# A nanobody against a Saccharopolyspora subtilisin inhibitor domain

## The target surface

The surface covered by the binder was a set of beta strands with a polar, charged loop beside them. It belonged to a subtilisin inhibitor domain-containing protein from Saccharopolyspora, and the binder was a nanobody of 120 residues. All structures and binding outcomes described here were predicted by computer rather than measured.

Target sequence: MAALLLTPAMANATATTSHLTLTIASKNRAEEPRTVQLRCEPTGGTHPKAAEACKTLLAAGGNFDQIGQSQTGAQCTMVLRPVIASAHGTWQGKPVHFDKEFGNSCQATSNLGTVFDF

Starting nanobody: QVQLQESGGGLVQAGGSLRLSCAASGSIFFIIRMGWYRQAPGKQRELVAAISYNGNTNYANSVKGRFTISRDNAANTVYLQMNSLKPEDTAVYYCNVLLLDRGGEAKNYWGQGTQVTVSS

Predicted complex (target, then binder):
């Protein structure tokens, strides 16, 4: 009797998806928003800095309120042109709905780093 | 692909009230922001009120305390309750919706406008 040794199939343990649509839109003016797709694990989408954005989100556990600030302070104007930074989709299989107002787009990038640098 | 259906405009006496509504339908993944803009003859279109998915509101200074915006996320519908109306509120009111379609594009959509006329 020959025993057939079955090799275990490699399970795709990373099948959970992180797929976010990120937008920067004017709070007050109905101009066209800026929008990118971000995928993580593996990195992908249309985000111009996807790898660094994914690294930032992974370090924050996918919690946008836990993202550390990027230092760009001398470059932000004091012009009040409010924007809404939004993220909608899934993070590691869980729904994400993030929406935060900033005084201008520079402040959004300063507070949320490369995730909203597009 | 995406349709906006506006209702609720008309003629009202000063001090009166109107309620505008706008329902979005079609190929919608997510509605980020809904709102109302208005344009009087010879003037630029201006924001009246906007509301985000999470309920953050913004009002023009001229309408604060008189107008209330709300949204029903399950019905993809935004409402504008307009109280204590003044002749200077006379304008065409436009629904505006910022949404993600199922193709992953974020766009602003505009209603066709509804006339609000406030007589003294």
């Amino acid at each position: 009797m020959a025993a057939l040794l079955l090799t275990p199939a490699m399970a795709n343990a990373t099948a959970t998806t992180s797929h976010l649509t990120l937008t920067i839109a004017s709070k007050n003016r109905a101009e066209e928003p800026r929008t990118v797709q971000l995928r993580c694990e593996p990195t992908g989408g249309t985000h111009p800095k996807a790898a660094e954005a994914c690294k930032t989100l992974l370090a924050a556990g996918g919690n946008f309120d836990q993202i550390g600030q990027s230092q760009t302070g001398a470059q932000c104007t004091m012009v009040l042109r409010p924007v809404i930074a939004s993220a909608h989709g899934t993070w590691q299989g869980k729904p994400v709905h993030f929406d935060k107002e900033f005084g201008n787009s520079c402040q959004a990038t300063s507070n949320l780093g490369t995730v909203f640098d597009f | 692909q995406v349709q906006l259906q506006e209702s609720g405009g008309g003629l009202v006496q000063a001090g009166g009230s109107l309620r505008l509504s706008c329902a979005a339908s079609g190929s919608i993944f997510f509605i980020i922001r809904m709102g109302w803009y208005r344009q009087a003859p010879g003037k630029q279109r201006e924001l009246v009120a906007a509301i985000s998915y999470n309920g953050n509101t913004n009002y023009a200074n001229s309408v604060k305390g008189r107008f209330t915006i709300s949204r029903d996320n399950a019905a993809n519908t935004v409402y504008l309750q307009m109280n204590s109306l003044k002749p200077e509120d006379t304008a065409v009111y436009y629904c505006n919706v910022l949404l993600l379609d199922r193709g992953g594009e974020a766009k602003n959509y505009w209603g066709q406008g509804t006339q609000v006329t406030v007589s003294s």

Residues were numbered sequentially along each chain, without an antibody numbering scheme. The target's strands presented T21, T23, I84, H88, H97 and D99, and its loop ran from K27 to P33. The nanobody met this surface with its three variable loops, CDR1 to CDR3, and part of its framework. Each design made one substitution in the working design, meaning the best sequence so far, and was compared with it.

## CDR3 at the target loop

Owing to the substitution of N to R at position 108, in CDR3, the predicted complex strengthened. Asparagine had rested against target A30 and hydrogen-bonded to the backbone of E31, whereas arginine bonded to the backbone of target S26. Its long side chain carries several hydrogen-bond donors, which probably suited the exposed backbone there. Nearby contacts also shifted: binder R33 gave up its own bond to S26, and binder Y37 moved its bond from the backbone of target N28 to that of K27. R108 was carried forward.

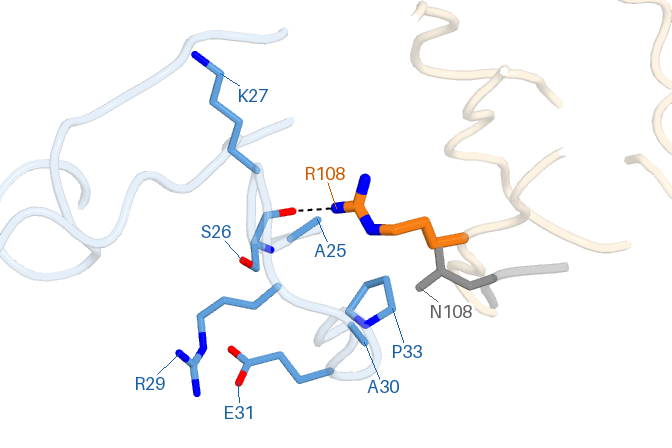
N to R at position 108 near target S26, A30 and E31, with the old side chain gray, the new one orange and target residues blue. These views use one predicted model apiece and draw its polar contacts as dashes; the text goes by what most predictions agree on, which may be fewer bonds.

## CDR1 and CDR2 along the strands

N to G at position 54, in CDR2, was flagged for a predicted loss of affinity. Asparagine had hydrogen-bonded to the backbone of target H97, and the glycine design could not be placed reliably on the target. Removing a polar side chain and loosening the loop may both have contributed, although there were no new contacts to confirm this. N54 stayed.

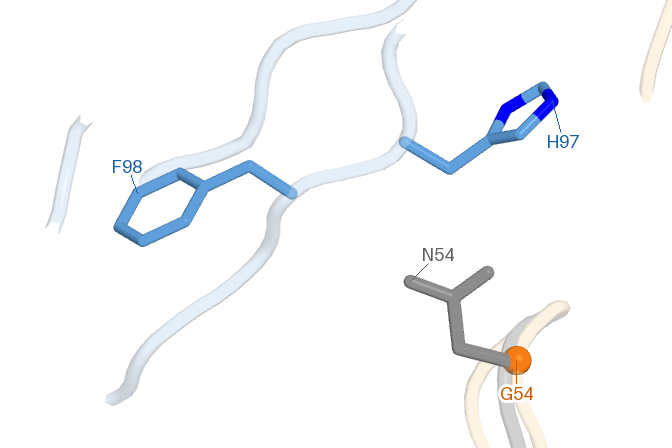
N to G at position 54, beside target H97 and F98.

When the binder took on F to V at position 30, in CDR1, its predicted engagement with the target was greatly enhanced. Phenylalanine had lain against target H88 and H97, while valine touched only H88. Binder Y53 now also reached H88, and binder R108 settled against target A30, though L47 and N58 each lost a target contact. A smaller nonpolar group may have let its neighbors fit better around the histidines. V30 entered the working design.

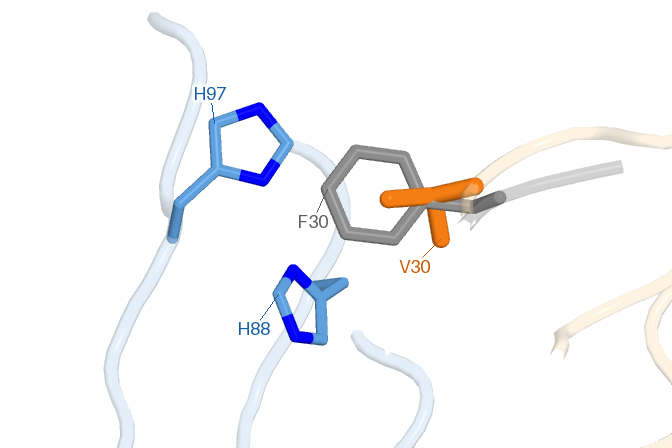
F to V at position 30, beside target H88 and H97.

Evaluated next, R to G at position 33, in CDR1, gave a binder predicted to bind far more weakly than the working design. Arginine had leaned on target K27 and I84 and bonded to the K27 backbone. Glycine made no lasting contact, and binder N54 lost its bond to target H97. The site apparently needed a side chain to fill it, and the substitution was dropped.

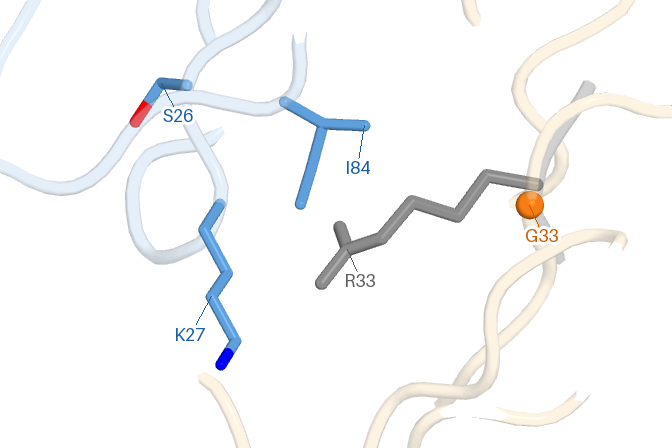
R to G at position 33, with target S26, K27 and I84.

Applied to CDR2, S to K at position 52 was predicted to be highly detrimental to binding. Serine had hydrogen-bonded to target D99, and the lysine design yielded no trustworthy arrangement of the complex. Lysine can pair with aspartate, but it was probably too long for a space that suited a small hydroxyl group. S52 was retained.

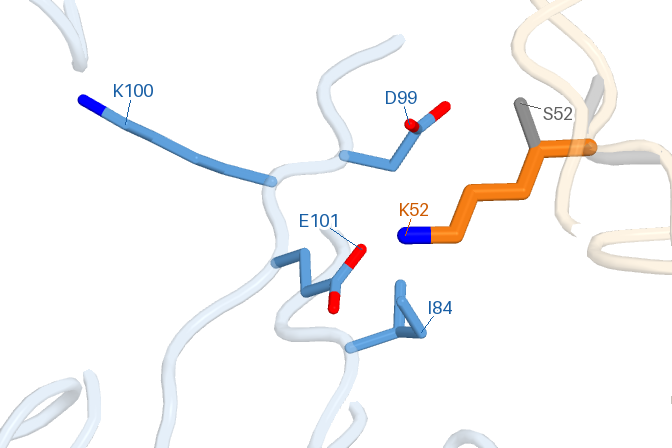
S to K at position 52, laid onto the earlier design's pose near target I84, D99 and E101.

Once I to H at position 32 was made in CDR1, the binder was expected to grip the target far more loosely. Isoleucine had only grazed target T23, S86 and H88, whereas histidine pressed against S86 and H88. Binder R33 gained a salt bridge to target E101, but the hydrogen bonds from binder S52 to target D99 and from binder G104 to target Q37 disappeared, as did the contact of Y53 with H88. The ring seemed to make room for itself at its neighbors' expense, so I32 remained.

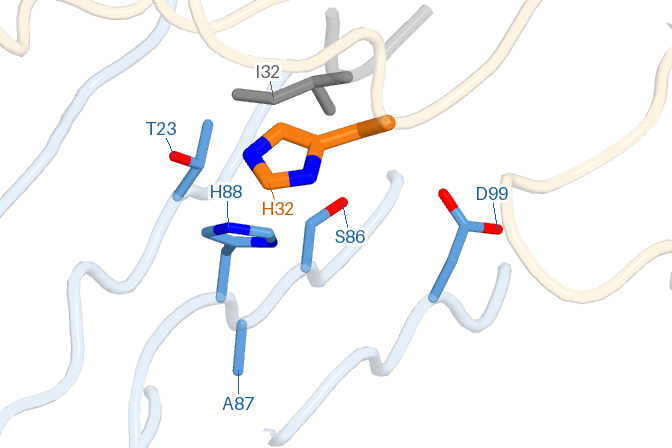
I to H at position 32, with target T23, S86 and H88.

## The tip of CDR2

With Y to M at position 53, the modelled complex weakened sharply. Tyrosine had spanned target H88 and H97, but methionine reached only H88. Binder S52 also lost its bond to target D99, and binder A106 lost contact with target T35. A flexible chain probably could not replace a flat ring lying against both histidines. The working design kept Y53.

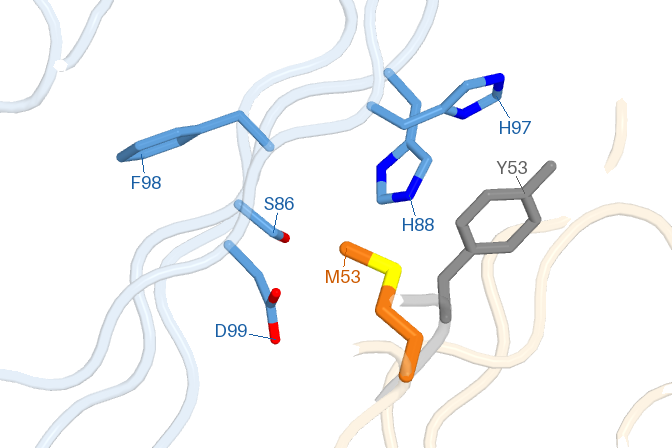
Y to M at position 53, with target H88, H97 and D99.

Y to L at position 53 drew a flag for a large predicted loss of affinity. No dependable pose emerged to show what replaced tyrosine's contacts with target H88 and H97. Together with methionine, leucine suggested that hydrophobicity alone was insufficient here, and it too was set aside.

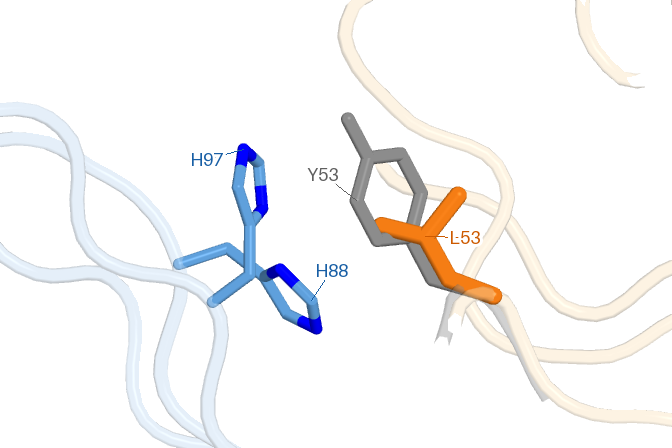
Y to L at position 53, beside target H88 and H97.

When the binder took on N to H at position 54, its predicted engagement was roughly preserved. In the working design, asparagine hydrogen-bonded to target D99 as well as to the H97 backbone. Histidine kept both bonds, consistent with its ring nitrogens standing in for the amide, and added packing against target H97 and F98. The extra contact brought no clear advantage, so N54 stayed.

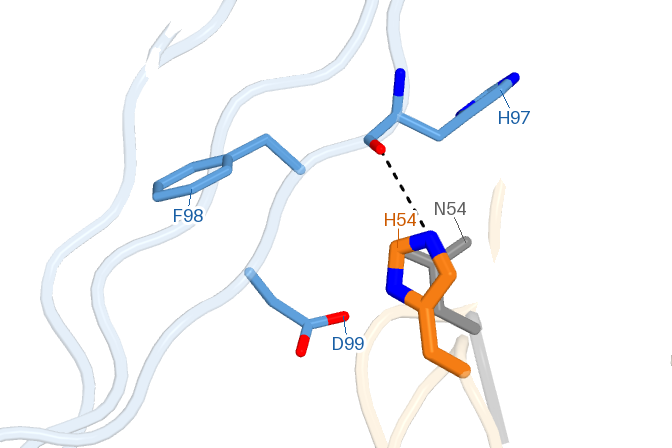
N to H at position 54, with target H97, F98 and D99.

On evaluation, N to Y at position 54 gave far weaker predicted binding than the working design. Tyrosine rested on target H97 but made neither of asparagine's hydrogen bonds, and new contacts from binder V30, I32 and R108 did not compensate. Glycine, histidine and tyrosine together suggested that this position needed a compact polar side chain able to bond to the target strand. Tyrosine was not kept.

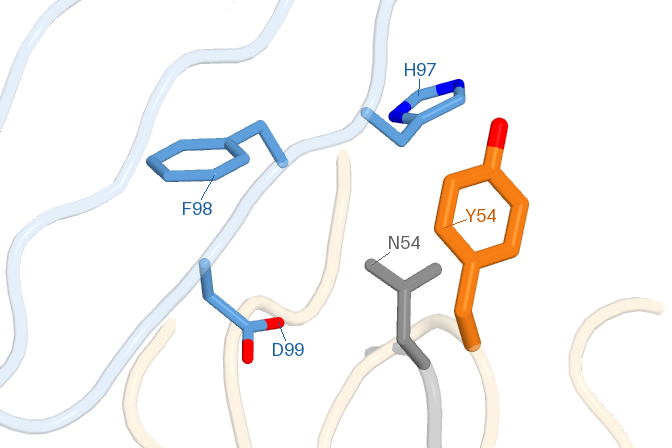
N to Y at position 54, with target H97, F98 and D99.

## CDR3 and CDR1 around target T21 and H88

Applied to CDR3, L to Y at position 100 was predicted to be very harmful to binding. Leucine had sat against target T21, while the tyrosine design found no convincing placement. Crowding by the larger ring was plausible, but there were no contacts from which to judge it. L100 was retained.

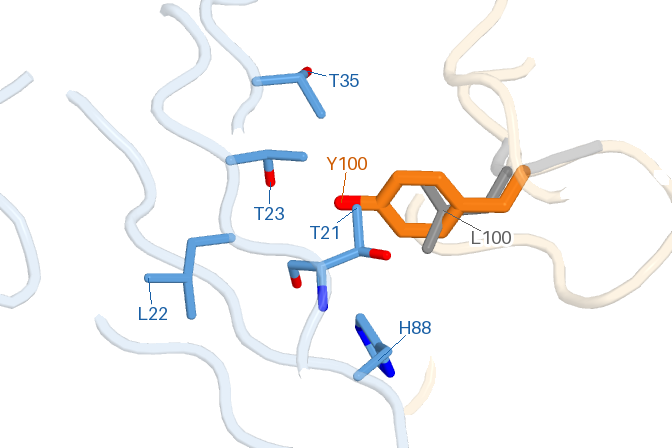
L to Y at position 100, laid onto the earlier design's pose near target T21, T23 and H88.

Once L to D at position 100 was made, the expected grip was far looser than that of the working design. Again the complex could not be modelled with confidence. Replacing leucine's nonpolar contact on target T21 with a short, charged group may have imposed a cost for shedding water. The working design was unchanged.

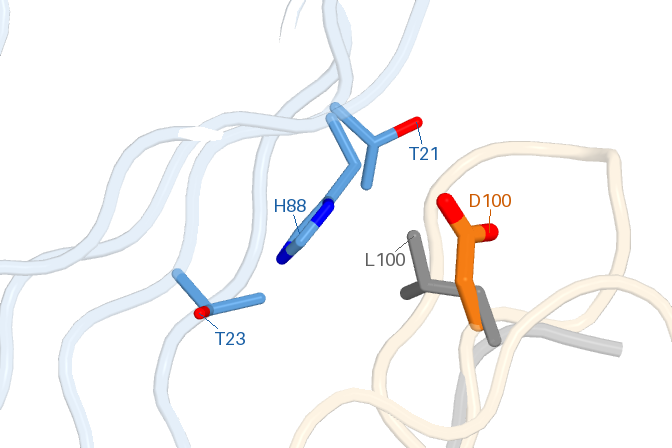
L to D at position 100, laid onto the earlier design's pose near target T21, T23 and H88.

Owing to V to N at position 30, in CDR1, the predicted complex weakened greatly. Valine's packing against target H88 gave way to hydrogen bonds with H88 and H97, and binder A106 gained contacts with target T23 and T35. These contacts did not explain the loss, although hydrogen bonds at an interface often merely replace those made with water. V30 stayed.

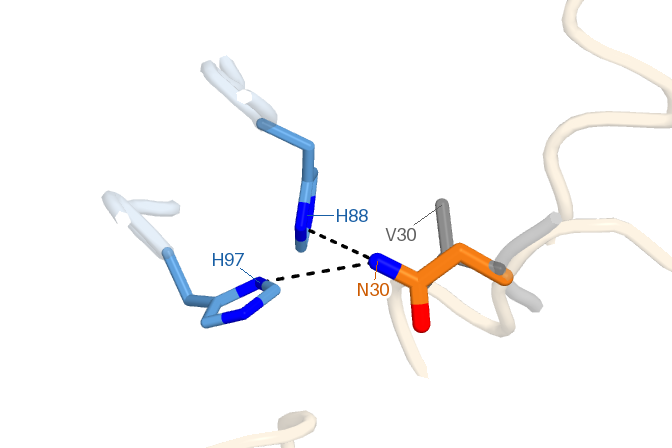
V to N at position 30, beside target H88 and H97.

L to F at position 100, in CDR3, was flagged for a large drop in predicted affinity. Phenylalanine kept leucine's contact with target T21 and extended to T23 and H88, so lost contact could not account for the result. With tyrosine and aspartate also disfavored, the position seemed to suit a nonpolar side chain of moderate size. Leucine remained in the working design.

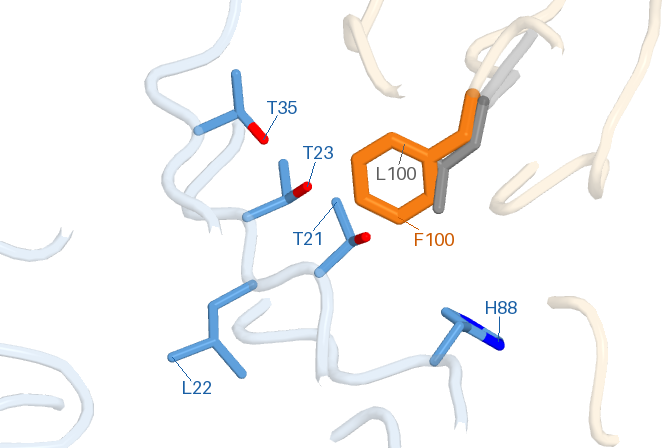
L to F at position 100, with target T21, T23 and H88.

## CDR1 and CDR3 where strand meets loop

When the binder took on R to I at position 33, in CDR1, its predicted engagement was greatly enhanced. Isoleucine gave up arginine's contacts with target K27 but stayed against I84. Binder F29 and I32 now packed against target H88, and the backbone of binder Y53 bonded to target D99. Since glycine had fared so poorly, the useful part of arginine was probably its nonpolar stem covering I84, a role isoleucine could fill more compactly and without a charge. I33 was carried forward.

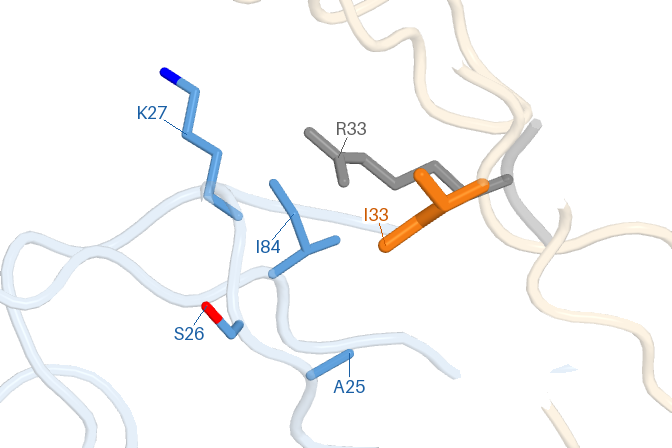
R to I at position 33, with target A25, K27 and I84.

Evaluated in this new setting, R to N at position 108 restored the original CDR3 residue and was predicted to bind more weakly than the working design. Arginine had bonded to the backbones of target S26 and E31, lain against A30 and E32, and bonded to E32 through its own backbone. Asparagine bonded only to target R29. Binder I33 and N96 also gained contacts with R29, but binder I32 left target H88 and binder Y37 left target A30. Arginine's longer reach again appeared useful, and R108 was kept.

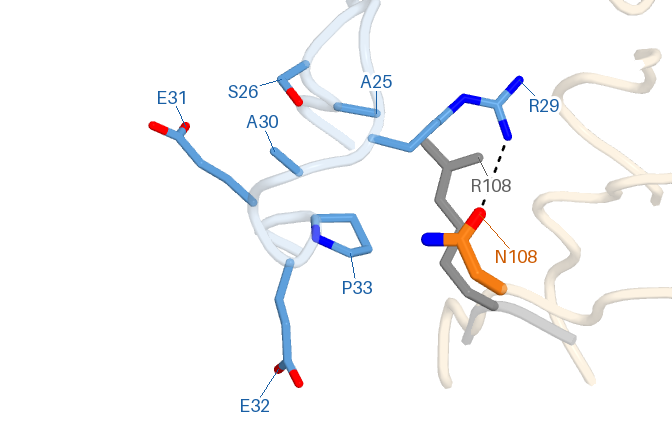
R to N at position 108, with target S26, R29, A30, E31 and E32.

## The whole interface

The best design overall combined F to V at position 30, R to I at position 33 and N to R at position 108. It was predicted to bind far better than the starting nanobody, and its interface was modelled with confidence.

Final nanobody: QVQLQESGGGLVQAGGSLRLSCAASGSIFVIIIMGWYRQAPGKQRELVAAISYNGNTNYANSVKGRFTISRDNAANTVYLQMNSLKPEDTAVYYCNVLLLDRGGEAKRYWGQGTQVTVSS

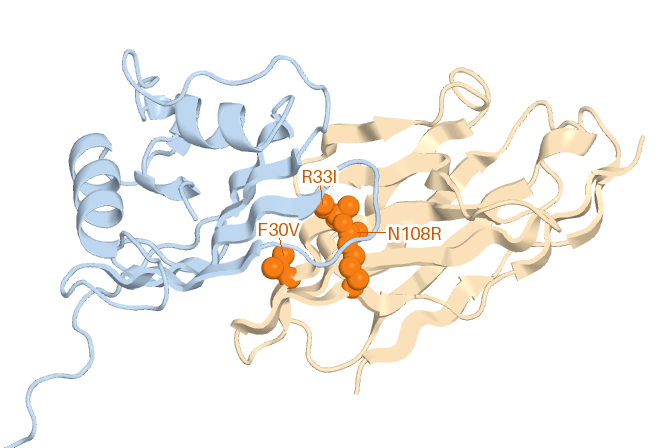
The final complex, with the target pale blue, the binder pale orange and the side chains that differ from the start as orange spheres.

On the strands, the predictions favored modestly sized nonpolar side chains: binder V30 and I32 against target H88, I33 against target I84, and L100 against target T21. In CDR2 they favored a small hydrogen-bonding residue at 52 for target D99, tyrosine's ring at 53 across target H88 and H97, and asparagine or histidine at 54 for the H97 backbone. At the target loop they favored a long hydrogen-bond donor, arginine, at 108. Binder Y37, L47, N58, L98 and W110 also supported that loop, but were never varied.

The predictions disfavored glycine at binder positions 33 and 54, lysine at 52, methionine or leucine at 53, and tyrosine at 54. They also disfavored the aromatic and polar residues tried at 30, 32 and 100. Several of those made additional contacts and still fared worse, so side chains that fitted alongside their neighbors were a better guide to predicted binding than added contact alone.